# Reading a nanobody interface with a halobacterial toxin, variant by variant

The target was a cytotoxic translational repressor from a toxin-antitoxin stability system in Halobacteria, or possibly one domain of that protein.

Target sequence: MGHNIELTETLVASLEQLEKQDAKRILNKLEDIEDFPEHFLDRLKNHPGYKLRVGDFRVLVDWDKGEQILYAIDVFERKKEYRELGKYREVWGSWRDD

The site combined a short strand, target Asn4 to Leu7, with helical residues between Glu9 and Glu34. It offered hydrophobic side chains such as Leu7, Val12 and Leu27 alongside charged ones such as Lys20, Lys24, Glu31 and Glu34. The binder was a nanobody of 116 residues, with three binding loops called CDR1, CDR2 and CDR3.

Starting nanobody: QLQLVESGGGLVQAGGSMRLSCAASGSFGLLFMGWHRQAPGKQRELVAAISFLGTDYDDSVKGRFTISRDNTKNTVYLQMNSLKVEDTAVYYCARLSYSGTRVDYWGQGTQVTVSS

The two are predicted to dock like this:
């Protein structure tokens, strides 16, 4: 009924670097937002993406509203958000099927 | 429109081995999959799970059962060794939610009967 969640290779690699408990918490939160992503996702300023807050972590999300897909792109600590977002400006959307 | 089809069940003597297979069709890969079982008169319970975070097993099967996957064939396996009569159950392949807290899709089940 809600959105489909797609995990990119980058997100999976990032989750593998975290303690299993933290990775699980992030995955639980992603699952929680499937039905009402607008309640949980914050639109990024001057960036086409959204962020999801999970404790001290931020998940970068590409929200394809037309296909009702949430692409979970990467996860970083809150304090590194600005630096990490810069990595994705030129490649935004490259994870989508076509 | 994920479909899960189990195979490999049957009758086996205690101490024996058996491998179950679960072929998946559909759009996404086998990111978080599980095998559950339901013994007569009991609730369906998780036996083994596999994801990119690793594998998890119920304590009753650790060291005896191995979950694995082959992404090129879109197939998940449960290798069951040193089988016991109490392993007798219908075994179900499952696509788990990414949290692992619910089952999004069930297979039809395959009977495993362990005779003494």
């Amino acid at each position: 009924m809600g959105h489909n969640i797609e995990l990119t290779e980058t997100l999976v690699a990032s989750l593998e670097q975290l303690e299993k408990q933290d990775a699980k918490r992030i995955l639980n939160k992603l699952e929680d937002i499937e039905d009402f992503p607008e309640h949980f996702l914050d639109r990024l300023k001057n960036h086409p993406g959204y962020k999801l807050r999970v404790g001290d972590f931020r998940v970068l999300v590409d929200w394809d509203k037309g296909e009702q897909i949430l692409y979970a792109i990467d996860v970083f600590e809150r304090k590194k958000e600005y630096r990490e977002l810069g990595k994705y400006r030129e490649v935004w959307g490259s994870w989508r099927d076509d | 429109q994920l479909q899960l089809v189990e195979s490999g069940g049957g009758l086996v003597q205690a101490g024996g081995s058996m491998r179950l297979s679960c072929a998946a069709s559909g759009s996404f890969g086998l990111l978080f999959m599980g095998w559950h079982r339901q013994a007569p008169g009991k609730q369906r319970e998780l036996v083994a799970a596999i994801s990119f975070l690793g594998t998890d097993y119920d304590d009753s099967v650790k060291g005896r059962f191995t979950i694995s996957r082959d992404n090129t064939k879109n197939t998940v396996y449960l290798q069951m060794n040193s089988l016991k009569v109490e392993d007798t159950a219908v075994y179900y392949c499952a696509r788990l939610s990414y949290s692992g807290t619910r089952v999004d899709y069930w297979g039809q089940g395959t009977q495993v009967t362990v005779s003494s």

Residues are numbered sequentially along each chain, without an antibody numbering scheme. Every structure here was predicted, and every outcome was inferred from those predictions rather than measured. A script chose the changes, and each variant was made from the running best and compared with it. At first that was the starting design, which had no reliably modelled position on the target.

## Hydrophobic side chains in CDR1 and CDR2

F28Y + L53H ranked lower than the starting design. It added a hydroxyl to the binder's Phe28 ring in CDR1 and replaced Leu53 in CDR2 with a more polar histidine. Losing hydrophobic character may have hurt, but neither design could be placed confidently on the target, and the two changes could not be judged separately.

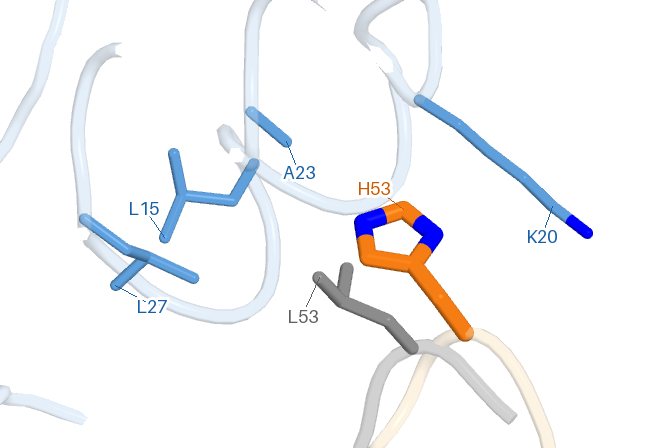
L53H is shown with target Leu15, Lys20, Ala23 and Leu27, with the old side chain in gray, the new one in orange and target residues in blue. These views use one predicted model apiece and draw its polar contacts as dashes; the discussion ignores those that don't recur across predictions.

F52V left the ranking about where it was. Valine kept this CDR2 position hydrophobic while giving up the aromatic ring and much of its reach. The pose remained uncertain, so the tie said little about what the ring could do in a settled interface.

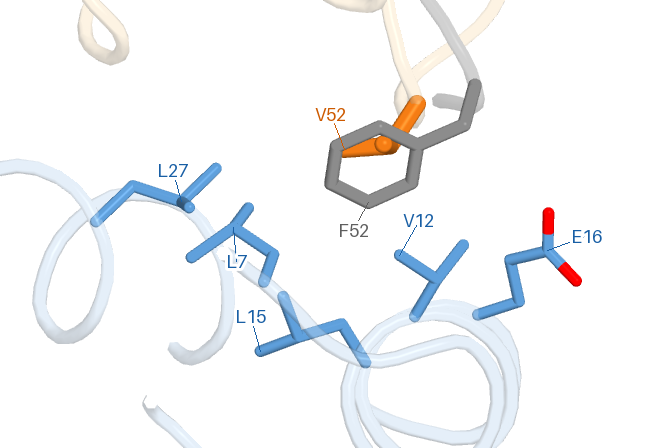
F52V appears with target Leu7, Val12, Leu15, Glu16 and Leu27.

With F52E + S97Y, the nanobody was predicted to bind more weakly. A negative charge replaced the CDR2 ring, and a bulky tyrosine replaced a small serine in CDR3. Charges are costly to bury and large rings need room, but there were no dependable contacts to support either explanation.

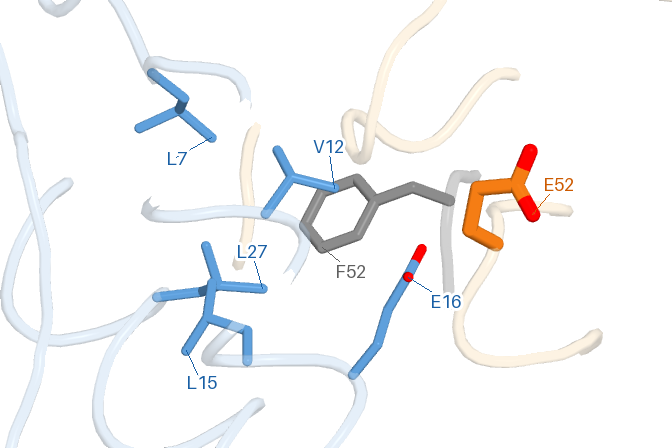
F52E is drawn with target Leu7, Val12, Leu15, Glu16 and Leu27.

## Along CDR3 and across to the other loops

S99G + G100S, which swapped two neighbors in CDR3, ranked below the running best. Glycine allows backbone angles that other residues disfavor, so moving it can alter a turn without changing its composition. With the complex still unresolved, that remained only a possible cause.

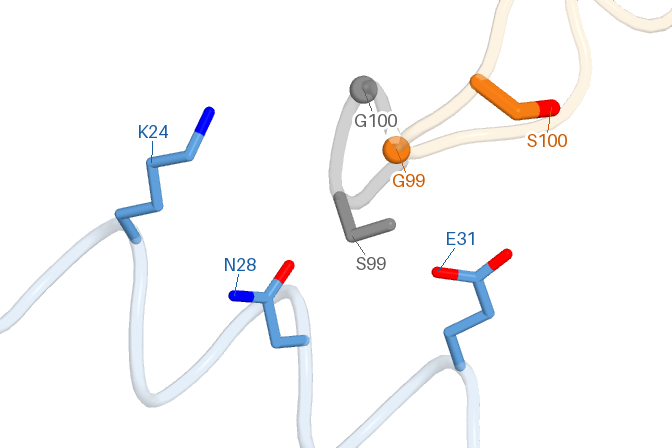
S99G + G100S is shown with target Lys24, Asn28 and Glu31.

Next came F52H + T101M, and predicted binding weakened. Histidine put a smaller, more polar ring in CDR2, while methionine replaced the short, hydroxyl-bearing Thr101 of CDR3 with a long, flexible chain. No trustworthy pose emerged to show which mattered.

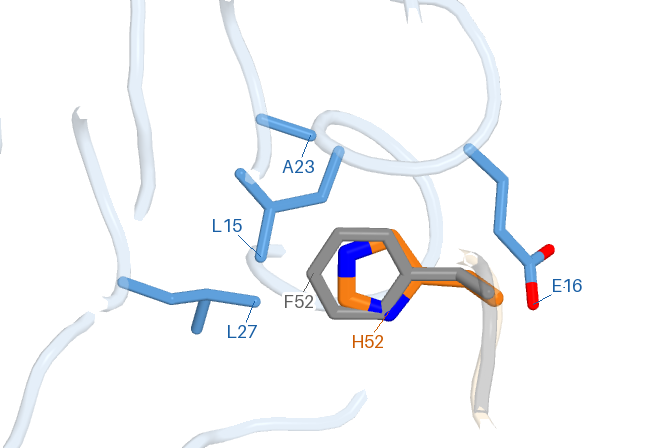
F52H is seen with target Leu15, Glu16, Ala23 and Leu27, with the old binder laid onto the new pose.

T101P + R102K also ranked lower. Proline restricted the CDR3 backbone and removed a hydroxyl, and lysine kept the positive charge of Arg102 with fewer ways to donate hydrogen bonds. The placement was too doubtful to tie the result to any contact.

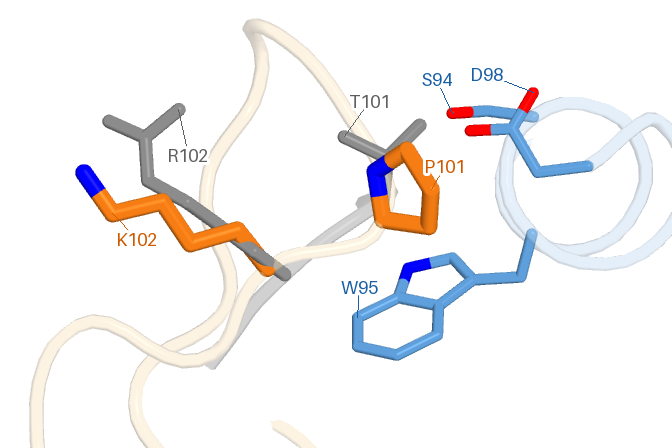
T101P + R102K is drawn with target Ser94, Trp95 and Asp98, with the old binder superimposed on the new pose.

S99G on its own made no appreciable difference to predicted binding, and the pose stayed uncertain. Since the binder tolerated glycine here, the earlier loss with S99G + G100S probably came from replacing Gly100 or from the combination.

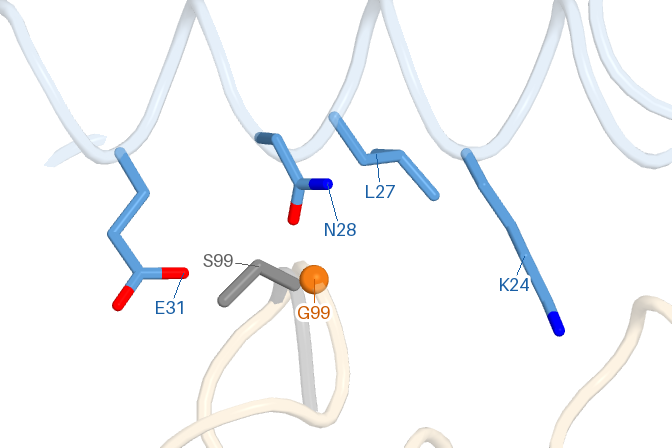
S99G appears with target Lys24, Leu27, Asn28 and Glu31.

S97T ranked about level with the running best. Threonine preserved the hydroxyl at this CDR3 position and added a methyl group, a modest alteration that left the nanobody's placement unresolved.

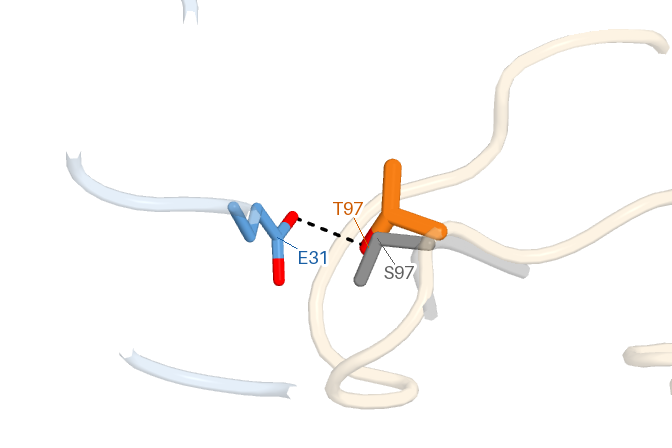
S97T is shown with target Glu31.

The pair D56G + S97T was predicted to bind more weakly. Because S97T alone had been neutral, the likely cause was D56G, by itself or together with the threonine. It removed a negative charge and allowed CDR2 more flexibility, though no reliable contacts distinguished those effects.

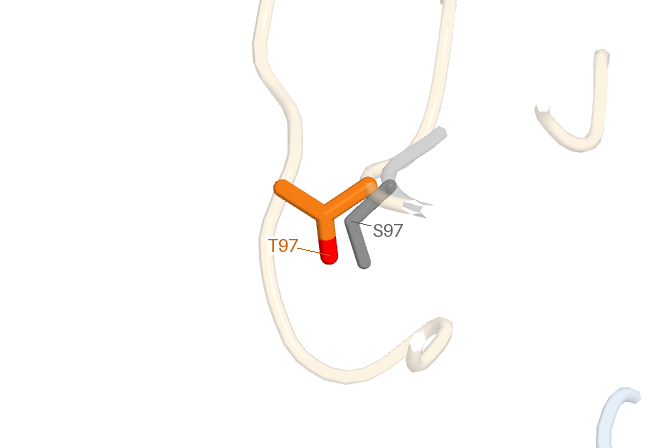
S97T is shown with the old binder laid onto the new pose and no target residue near enough to draw.

For F28H + L53Y, the ranking held about steady. Both changes introduced rings capable of hydrogen bonding, one in CDR1 and one in CDR2, and the complex was still poorly defined. The starting design remained the running best.

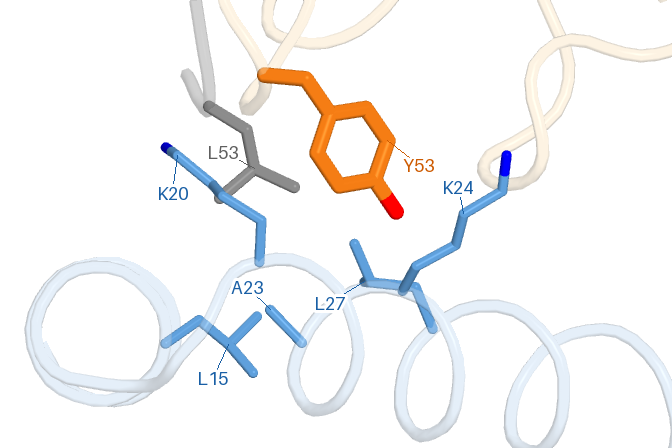
L53Y is drawn with target Leu15, Lys20, Ala23, Lys24 and Leu27.

## The loops and the target's helical face

L31Y ranked far higher and became the running best. Tyrosine replaced a leucine in CDR1, and the nanobody now took a defined position on the target. Yet its Tyr31 made no consistent target contact, so direct interactions did not explain the gain. The ring may have favored a CDR1 shape that let other residues engage.

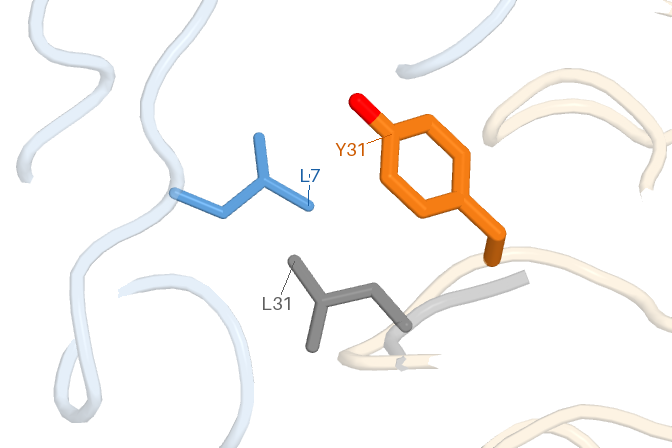
L31Y appears with target Leu7.

F52V, now made with Tyr31 in place, was predicted to bind far more weakly. The binder's Phe52 had rested against target Val12, Leu15, Glu16 and Leu27, a largely hydrophobic patch. With valine, the defined pose was lost, perhaps because the shorter side chain could not span that surface. A change that had been neutral in the starting design was costly in this one.

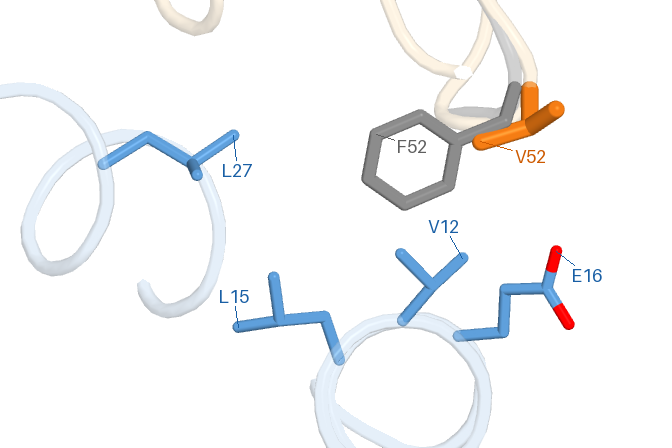
F52V is shown with target Val12, Leu15, Glu16 and Leu27.

S97R fell far below the running best. Ser97 in CDR3 had formed a hydrogen bond with target Glu31, whereas arginine lay against Glu31 and made a salt bridge with Glu34. Elsewhere, the binder's Phe32 shifted its packing from target Lys24 to Leu27. The long side chain may have disturbed the fit, at a cost that the new charge pair did not repay.

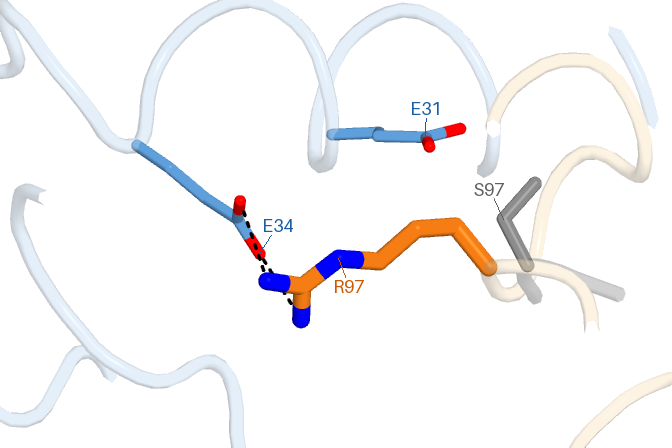
S97R is drawn with target Glu31 and Glu34.

F52K + T55M ranked much lower too. In CDR2, Phe52 had covered the hydrophobic patch and Thr55 had made a backbone hydrogen bond to target Lys20. After the changes, the nanobody could no longer be placed with confidence. A charged lysine would plausibly suit that patch poorly, but the methionine may have contributed.

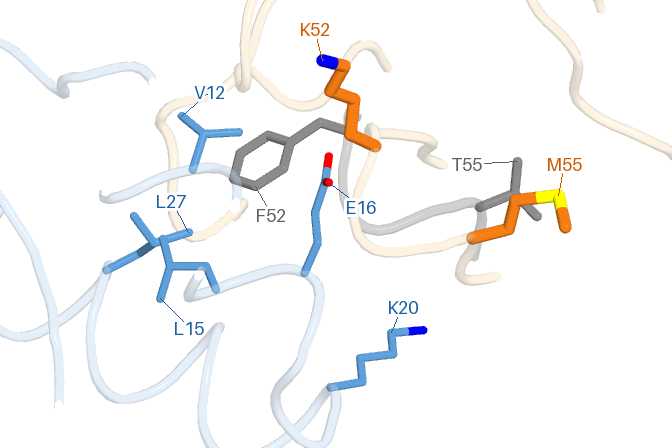
F52K + T55M appears with target Val12, Leu15, Glu16, Lys20 and Leu27.

With L53Q, predicted binding was far weaker. The binder's Leu53 had packed against target Ala23, and the glutamine variant had no settled pose. An amide needs hydrogen-bond partners that alanine's methyl group cannot supply, which suggested that this CDR2 position needed a substantial nonpolar surface.

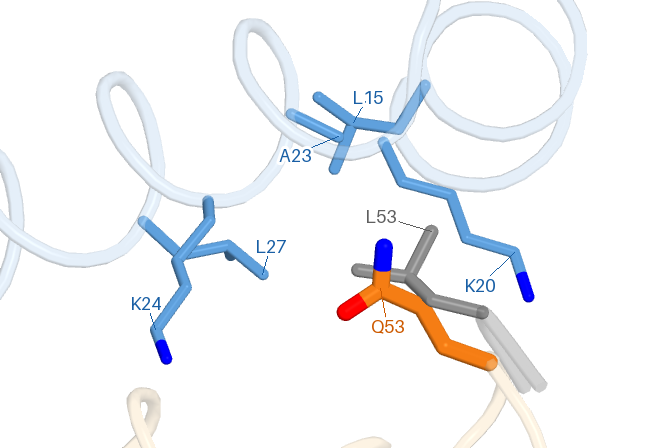
L53Q is seen with target Leu15, Lys20, Ala23, Lys24 and Leu27.

T101S ranked about the same as the running best and was not carried forward. Threonine and serine at this CDR3 position both hydrogen-bonded to target Asn28. They share a hydroxyl, and threonine's extra methyl group apparently added little.

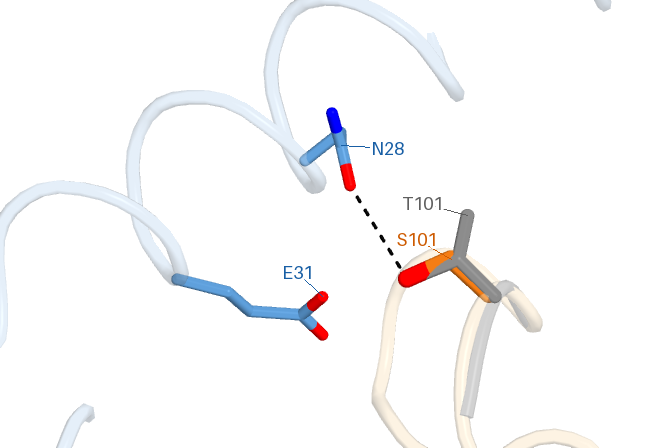
T101S is shown with target Asn28 and Glu31.

## Around target Leu7 and Val12

L30M was predicted to bind more weakly. Methionine in CDR1 touched target Leu7 and Val12, just as leucine had. The differences appeared in CDR3, where Tyr98 gained packing against target Glu31 and Thr101 lost its hydrogen bond to target Asn28. The more flexible side chain may have seated the nanobody a little differently.

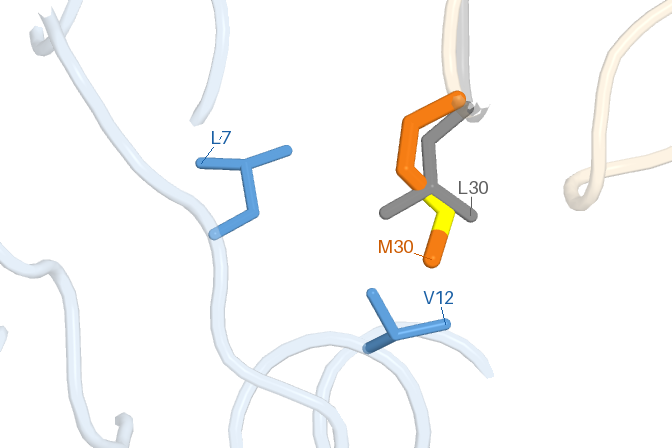
L30M is drawn with target Leu7 and Val12.

L30F ranked higher and joined L31Y in the running best. Phenylalanine met the same target residues as leucine, Leu7 and Val12, so the gain involved no new partner. All three side chains tried here were hydrophobic, which pointed to shape: a broad, rigid ring may have covered this surface better than either leucine or methionine.

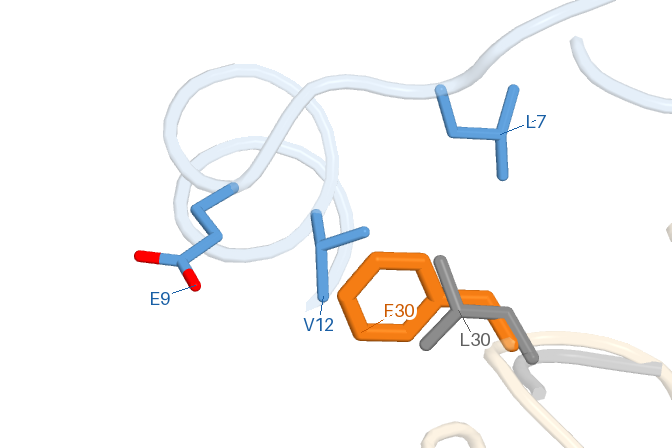
L30F appears with target Leu7, Glu9 and Val12.

F32P + F52V was predicted to bind more tightly, and both changes were kept. In CDR1, Phe32 had leaned on target Lys24, while proline made no lasting contact. In CDR2, Val52 retained only target Val12 from the patch that Phe52 had covered. The binder also lost the Thr55 backbone hydrogen bond to target Lys20 and the Asp56 salt bridges with target Lys20 and Lys24.

In exchange, the binder's Phe30 added packing against target Glu9, and its Tyr31 formed hydrogen bonds with target Asn4 and the backbone of Ile5. The interface seemed to have shifted toward the strand. F52V alone had been neutral in one background and very damaging in another, so valine was not simply the better residue. Pro32, Phe30 or both may have made it acceptable, but no variant separated those possibilities.

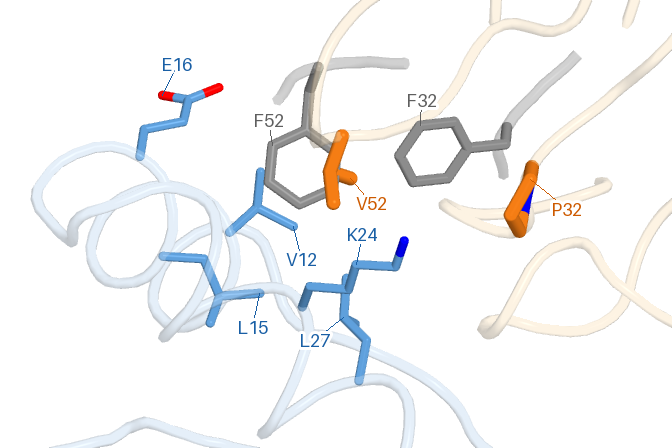
F32P + F52V is shown with target Val12, Leu15, Glu16, Lys24 and Leu27.

## The interface as a whole

The best design overall carried L30F + L31Y + F32P + F52V. It ranked far higher than the start and had a confidently predicted interface.

Final nanobody: QLQLVESGGGLVQAGGSMRLSCAASGSFGFYPMGWHRQAPGKQRELVAAISVLGTDYDDSVKGRFTISRDNTKNTVYLQMNSLKVEDTAVYYCARLSYSGTRVDYWGQGTQVTVSS

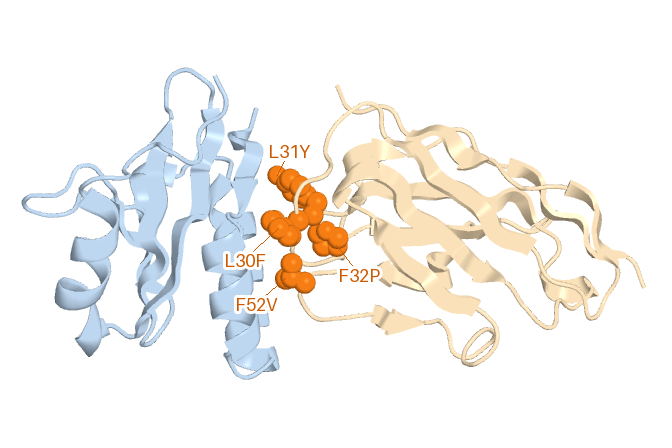
The whole final complex is shown with the target in pale blue, the binder in pale orange and the side chains that differ from the start as orange spheres.

Near the target's strand, the predictions favored aromatic side chains. The binder's Phe30 covered target Leu7, Glu9 and Val12, while its Tyr31 supplied hydrogen bonds to Asn4 and the Ile5 backbone. Tyr98 in CDR3, which was never varied, also bonded to that backbone, packed against target Ile5, Leu7 and Leu27, and used its own backbone to bond to Glu31.

On the helical face, the models favored nonpolar side chains in CDR2. Leu53 lay against target Ala23, Lys24 and Leu27 and made a backbone hydrogen bond to Lys20. The preferred size at binder position 52 depended on its surroundings, with valine against target Val12 coming out ahead only alongside Phe30 and Pro32.

At the acidic end of the site, the favored arrangement had the binder's small Ser97 and Ser99 hydrogen-bonding to target Glu31, and its Arg102 forming salt bridges with Glu31 and Glu34. Threonine and serine served about equally at binder position 101.

The predictions argued against arginine at binder position 97, glutamine at 53 and methionine at 30. Charged or polar residues at 52 also looked unfavorable, although they were tried only in pairs. Overall, they favored rings by the strand, hydrophobic packing on the helices and short hydrogen-bonding side chains beside target Glu31, with each choice judged in the context of its neighbors.